Mutating a nanobody against a ribonuclease P protein

The surface this nanobody covers is a stretch of beta strands with neighbouring loops and helices, where aromatic and aliphatic side chains lie among polar and positively charged ones. It belongs to the protein component of ribonuclease P from Brevibacillus borstelensis.

Target sequence: MHRSHRLRKNEQFQEVFQKGNSAANKQFVLYSAKQEGQAAFRAGISVSKKIGNAVIRNRVKRLIREALSRLESKIPSGLDLIIIARPGVEAMSLDAIEQSLVHVMKRAKVIRQVPVQNHKRG

Starting nanobody: QVQLQESGGGLVQAGGSLRLSCAASGQLYDILALGWFRQAPGKEREFVALIDTVYGRTYYADSVQGRFTISRDNAETTVYLQMNSLKPEDTAVYYCAAGGRMFGRAASEYVYWGQGTQVTVSS

Co-folded model of the target and the binder:
């Protein structure tokens, strides 16, 4: 995930928590809030300490960032997101993480229709 | 579906302490806040305290700040409200509640409710 898509400041996190809408599934909690402008989306990633040590948590963060990169075109501009990973995510593949993020983003109504995507390829 | 059951209410003298418990069961992954509300006779139900289920952050009404402590057990199935330095104005039915927002202080943000437990603080 490019640095321009990263939510970094503590104040930005607090604003999203205060103003944003929330959704959850077994693997993720997602907060979303509108930006004041229409810049590209920004995302902050928090990984629960229950998931593991720093090495494990950093790997999980990296996989989530890669999944967000894959989803970039499906995420509307003008949004700030916080993605909170829950226990169990550390055992998931990149593809499974991506699918779970799509699921929670649909629940949060922050993802556009999946274009040209067909679940039956094989 | 979430079920909440309070216990621990009773009669206590002013200045005393009481600990309420709330056992939570069911499908809890959509629950992002667990809270305590209270309703005194003739008054509206009011927010007392909450704990978020993600970071464990706690929030309190001004009227109880410094006297009450909300916590969860290690299994995260029970929520507690430790009430110290009790005053007659703390007399109320106390309700456990569960909701889908981490920082929700309004009763309307809570979907599941216990049946309540009476706390009576004598002067």

Residues are numbered sequentially along each chain, not by an antibody scheme. Every structure here is computed, and each outcome reflects a model's assessment of the interface rather than a measurement. Mutations are made in the nanobody, always on the best design so far, called the parent.

1. What does R101→N do in CDR3, where the arginine hydrogen-bonds to the backbone of target G20? Result: The design comes out ahead in the prediction and becomes the parent. N101 bonds to target Y31 instead, and binder F103 also settles against that ring, while binder Y55 loses its packing on target F17 and S46. A short amide probably suits the space beside Y31 better than a long, flexible arginine.

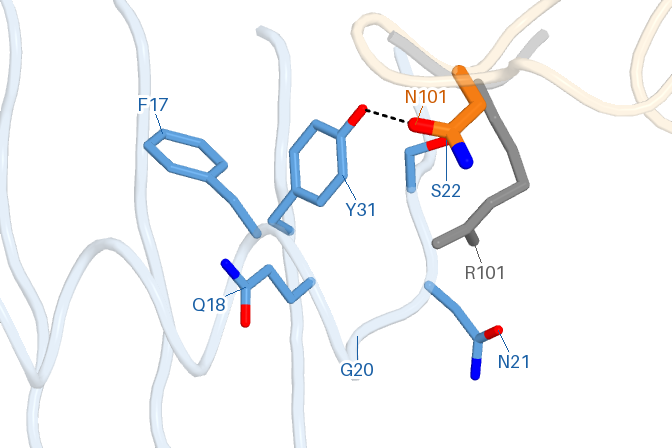
R101→N near target F17, G20, S22 and Y31, with the old side chain gray, the new one orange and the target blue. Each close-up shows one of several predicted models, with close polar atoms joined by dashes; some don't hold up in repeat predictions, and the text doesn't count them.

2. What follows from D30→K/M102→L? In CDR1, D30 forms a salt bridge with target R107; in CDR3, M102 lies against target F17, Y31 and I84. Result: The prediction is about level, so the parent stays. K30 finds no lasting partner, and L102 retains only the packing and backbone hydrogen bond with Y31. Binder F103 leaves Y31, and binder Y29 gains a bond to R107. The salt bridge appears dispensable.

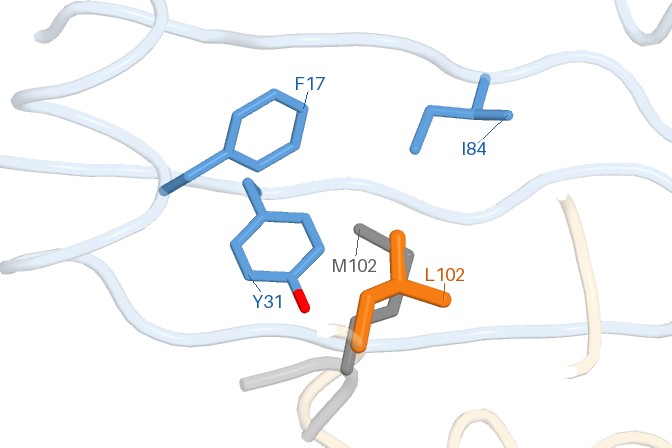
M102→L beside target F17, Y31 and I84.

3. How does R57→N/N101→R/A106→S fare? N101 bonds to target Y31, while R57 in CDR2 and A106 in CDR3 have no steady partners. Result: It is disfavored by the calculation and set aside. R101 reaches the backbone of target F17 and G20, binder F103 comes off Y31, and the other two still touch nothing consistently. Since this reverses design 1, arginine is the likely cause.

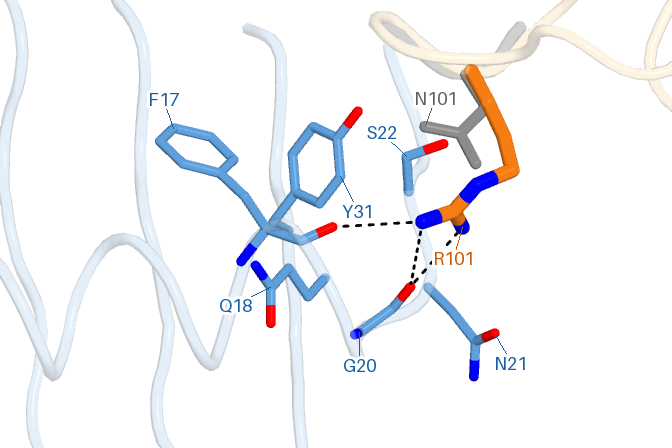
N101→R among target F17, G20, S22 and Y31.

4. What if three aromatics change, in Y29→L/Y55→W/F103→L? Y29 rests on target N25 and K26, with a backbone hydrogen bond to R86. Y55, in CDR2, bonds to target S46 and leans on I84, and F103 covers target F17 and Y31. Result: The design is far less likely to bind, by the model, and is dropped. No reliable arrangement of the complex emerges. All three CDRs change together, so no single mutation can be blamed.

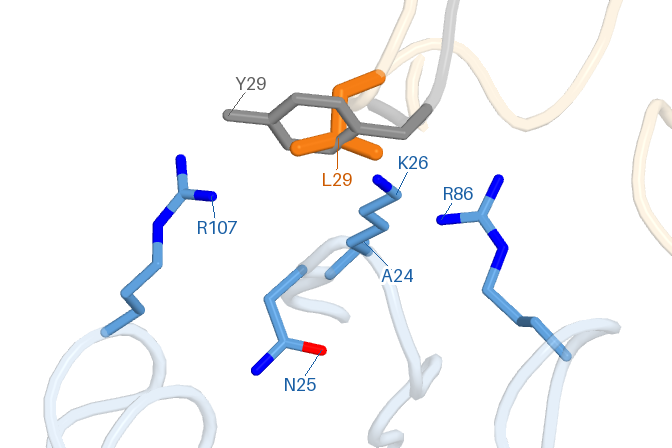
Y29→L by target N25, K26, R86 and R107.

5. What comes of L32→F/G100→L/M102→L? L32 in CDR1 touches target V29, G100 in CDR3 makes a backbone hydrogen bond to target S22, and M102 contacts target F17, Y31 and I84. Result: It falls far behind in the prediction and is discarded. The model cannot place the nanobody with confidence. L102 is tolerated in design 2, so suspicion falls on the added bulk at 32 or 100.

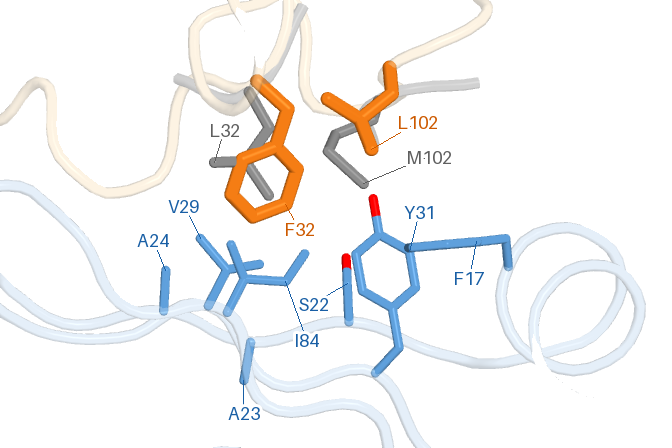
L32→F/M102→L with target F17, V29, Y31 and I84.

6. How does the complex respond to L32→R/Y55→I/N101→P, which replaces the residues meeting target V29, S46 and I84, and Y31, respectively? Result: The mutations are predicted to destabilize it greatly, and the parent stands. The binding geometry is left uncertain. Any of the three could matter: arginine puts charge by a hydrophobic valine, and neither isoleucine nor proline has a side chain that can hydrogen-bond.

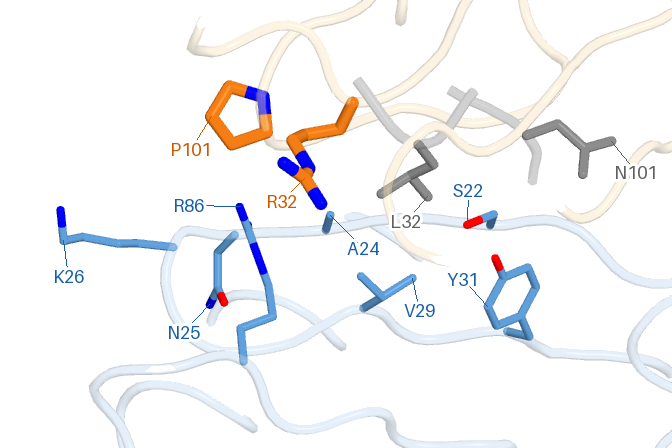
L32→R/N101→P near target S22, V29 and Y31.

7. What happens with D30→T/F103→T, where D30 pairs with target R107 and F103 lies on target F17 and Y31? Result: The calculation sees little difference, and the parent is retained. Neither threonine holds a steady contact. Both the salt bridge and the ring's packing therefore seem expendable in this parent.

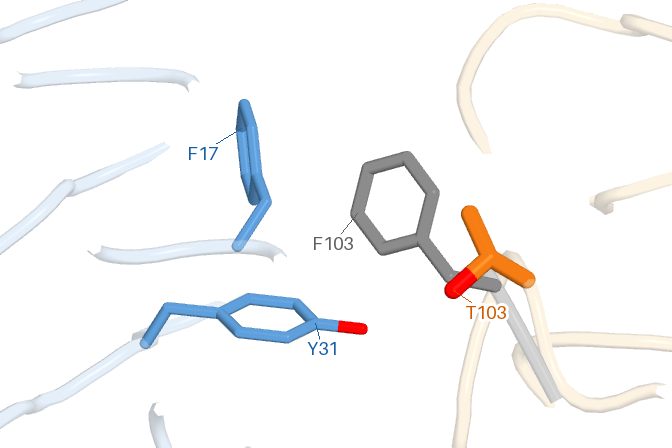
F103→T beside target F17 and Y31.

8. Where does D30→S/N101→R/A106→S lead? D30 has its salt bridge to target R107, N101 bonds to target Y31, and A106 has no partner. Result: The design is predicted to bind more weakly and is not kept. The serines make no lasting contact, and R101 bonds to the backbone of target F17, Q18 and G20. Binder Y55 regains packing on S46, while F103 leaves Y31. As in design 3, arginine's backbone bonds seem a poor trade for asparagine's bond to Y31.

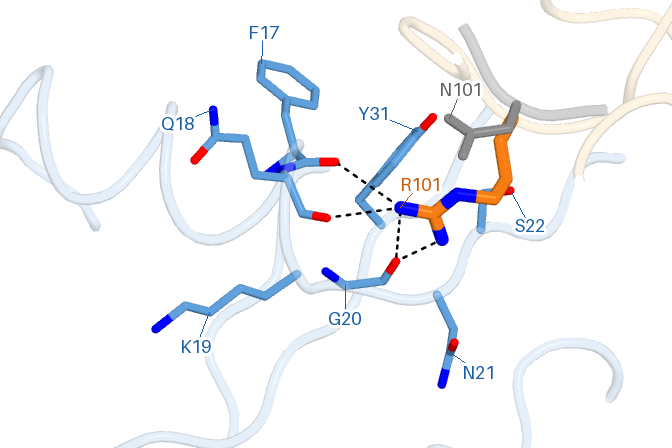
N101→R near target F17, Q18, G20 and Y31.

9. What is the effect of L28→Q/N101→W, given that L28 in CDR1 makes no steady contact and N101 bonds to target Y31? Result: The calculation strongly disfavors the pair, leaving the parent in place. No dependable complex is modelled. Tryptophan may be too large for a site that suits asparagine, though an effect of Q28 on its own loop is possible.

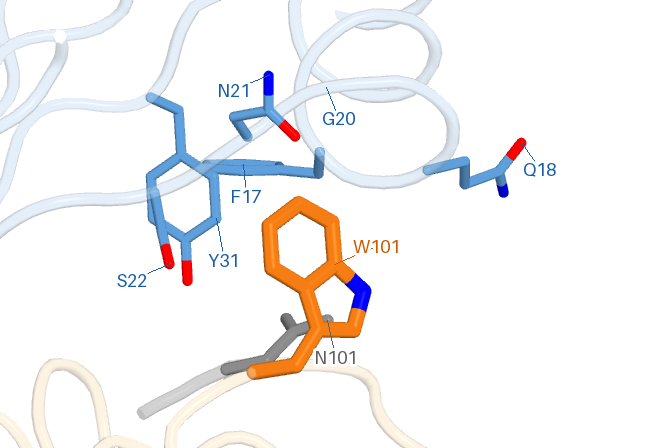
N101→W among target F17, G20, S22 and Y31.

10. How about Y29→W/G100→K/G104→A? Y29 lies on target N25 and K26 and bonds through its backbone to R86, G100 has a backbone bond to target S22, and G104 in CDR3 has no partner. Result: This design is more likely to bind, by the model, and takes over as parent. W29 and K100 preserve the old contacts, A104 adds none, and binder D30 loses its salt bridge. The contacts do not explain the gain; a broader ring or a stiffer CDR3 with two fewer glycines might.

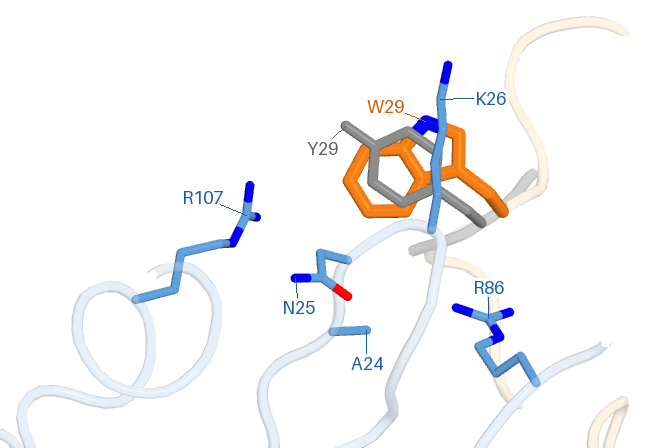
Y29→W against target N25, K26 and R86.

11. Does D30→S/R57→N matter, when neither residue is in steady contact with the target in this parent? Result: The pair is predicted to stabilize the complex, and both mutations are carried forward. S30 and N57 make no steady contact either, so the reason is not visible at the interface. Each also appears in a design that falls behind (8 and 3), which further implicates the R101 those designs share.

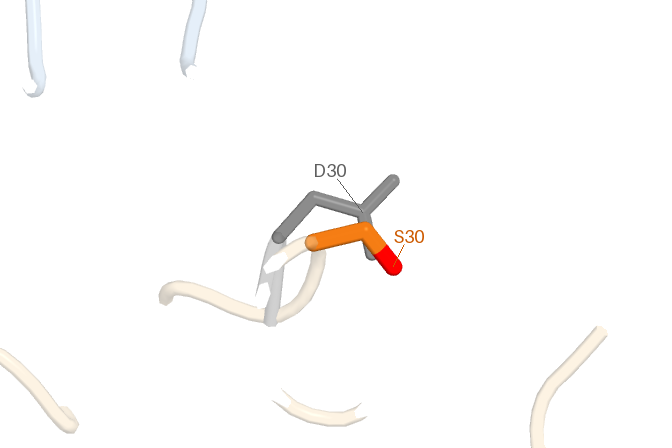
D30→S, with no target residue close enough to be drawn.

12. What does L32→I/V54→F/N101→K bring? L32 touches target V29, V54 in CDR2 touches target I84, and N101 bonds to target Y31. Result: Predicted binding is much weaker, and the design is dropped. The model settles on no trustworthy placement. Phenylalanine could crowd I84, isoleucine's branching could fit V29 poorly, and lysine is long and charged like arginine, but these effects cannot be separated.

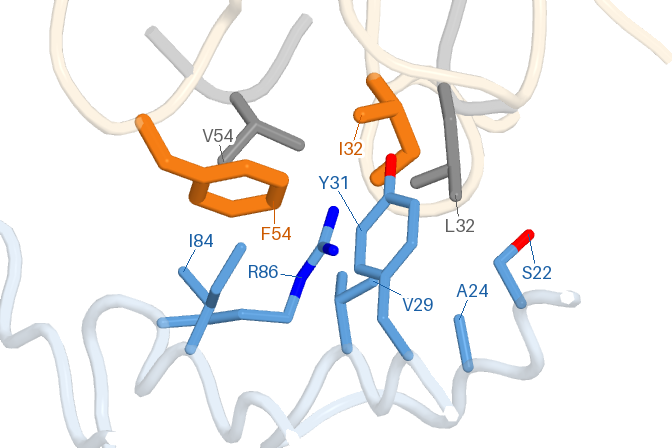
L32→I/V54→F beside target V29, Y31 and I84.

13. What happens under L32→R/Y55→P/M102→A? L32 meets target V29, Y55 meets S46 and I84, and M102 now lies on F17 and Y31, keeping its backbone bond to Y31. Result: The design trails far behind in the prediction, so the parent stays. Its position on the target is unresolved. Stripping hydrophobic surface from all three CDRs plausibly leaves too little to anchor it.

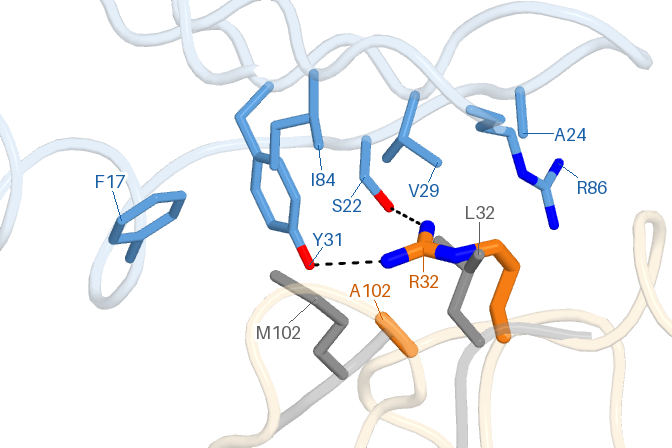
L32→R/M102→A near target F17, V29, Y31 and I84.

14. How does W29→Y/N101→R/A107→E compare? W29 contacts target N25, K26 and R86, N101 bonds to target Y31, and binder A107 in CDR3 has no partner. Result: It is strongly disfavored by the calculation and set aside. Y29 keeps those contacts and adds target A24 and a hydrogen bond to target R107. R101 bonds to the backbone of target F17, Q18 and G20, binder F103 leaves Y31, and E107 stays unpaired. The two reversions probably undo earlier gains, despite the extra contacts.

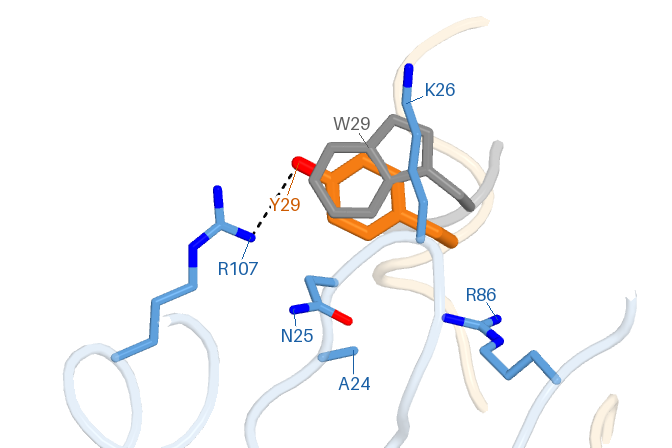
W29→Y with target A24, N25, K26, R86 and R107.

15. What does W29→Y/F103→D do, with W29 on target N25, K26 and R86, and F103 on target F17 and Y31? Result: By the model, binding becomes far less likely, and the parent holds. Y29 additionally touches target A24 and R107, bonding to the latter, and binder L32 gains Y31, but D103 has no steady partner. Since threonine is tolerated at 103 in design 7, a charge near the aromatic patch may cost more than losing the ring. Y29 may contribute too.

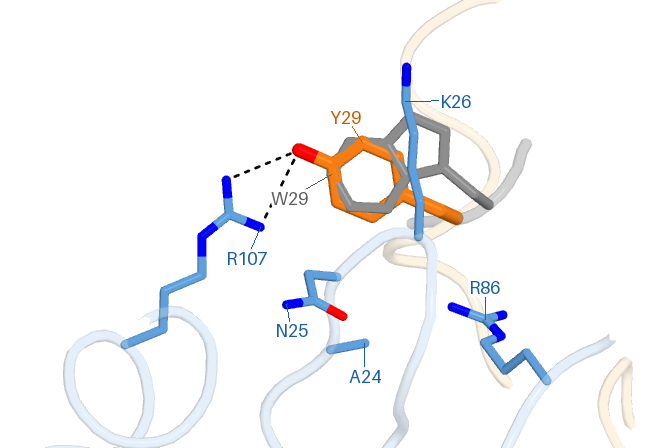
W29→Y near target A24, N25, K26, R86 and R107.

16. What about W29→L/A107→Q, where W29 contacts target N25, K26 and R86 and binder A107 is unpartnered? Result: The design roughly ties in the prediction and does not replace the parent. L29 touches only N25, Q107 touches nothing steadily, and the nanobody shifts. Binder Y55 trades its bond to S46 for packing on target S48 and I51 and a backbone bond to K50. Binder V54 leaves I84, and framework E76 loses its salt bridge to K50. The new contacts may offset the losses.

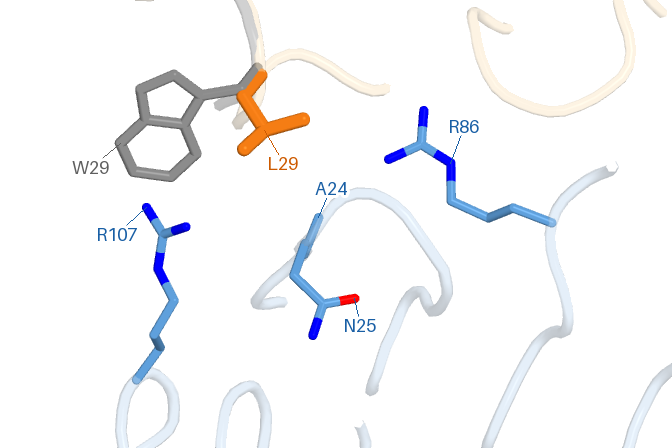
W29→L near target A24, N25, R86 and R107, with the old binder laid onto the new pose.

17. How does W29→Y/F103→Y turn out, changing the ring on target N25 and K26 and the ring on target F17 and Y31? Result: It is predicted to bind more weakly and is not adopted. Y29 keeps the old contacts and bonds to target R107, while Y103 retains only F17. All three designs that restore Y29 fall behind, hinting that tryptophan suits this site better, although none makes that mutation alone.

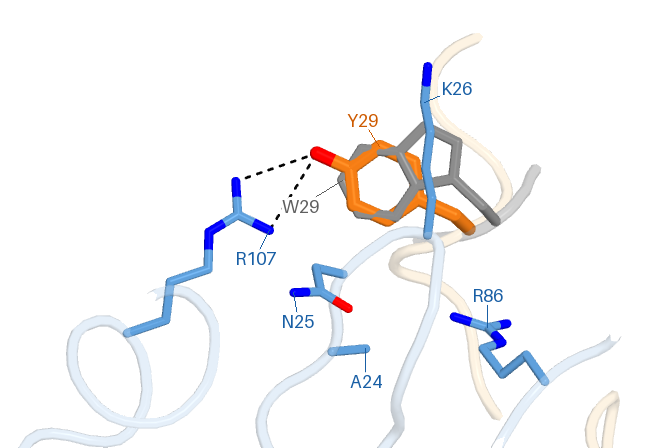
W29→Y beside target N25, K26, R86 and R107.

18. What follows from Y55→F/K100→S/M102→Q? Y55 bonds to target S46 and leans on I84, K100 has a backbone bond to target S22, and M102 lies on target F17 and Y31. Result: These mutations are predicted to destabilize the complex severely, and the parent remains. No convincing complex is found. Losing the hydroxyl at 55 or placing a polar amide against two rings could each be responsible, and S100 cannot be cleared.

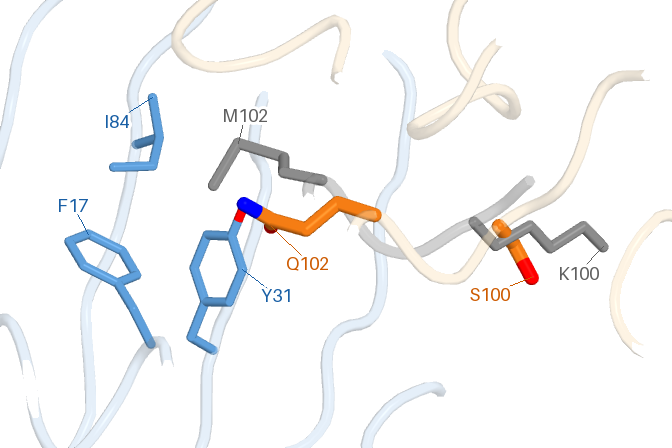
K100→S/M102→Q with target F17, Y31 and I84.

The best design overall is design 11, carrying Y29→W/D30→S/R57→N/G100→K/R101→N/G104→A. It comes out far ahead of the start in the prediction, with a moderately confident modelled interface.

Final nanobody: QVQLQESGGGLVQAGGSLRLSCAASGQLWSILALGWFRQAPGKEREFVALIDTVYGNTYYADSVQGRFTISRDNAETTVYLQMNSLKPEDTAVYYCAAGKNMFARAASEYVYWGQGTQVTVSS

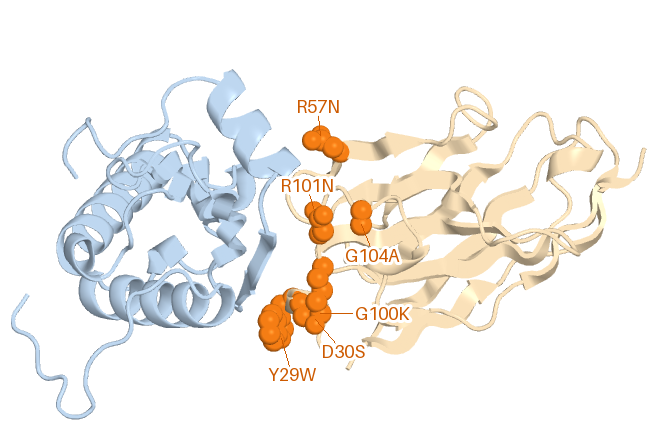
The whole final complex, with the target pale blue, the nanobody pale orange and the side chains that differ from the start as orange spheres.

What does this target want from a binder? The predictions favor a short polar side chain at 101, with asparagine bonding to target Y31; this is the only gain traced to a single mutation. Beside it, they favor a hydrophobic methionine or leucine at 102 against Y31, and a backbone bond from 100 to target S22. Position 103 covers target F17 and Y31 with phenylalanine but tolerates threonine. At 29, tryptophan on target N25 and K26 appears preferable to tyrosine, while leucine ties in a shifted arrangement.

The favored design also keeps L32 on target V29, V54 on I84, Y55 on S46 and I84, and E76 paired with K50. Every design that changes 32 or 55 falls far behind, though always with other mutations present. The predictions argue against long, bulky or proline residues at 101 and probably against aspartate at 103, and they show no need for a salt bridge to target R107.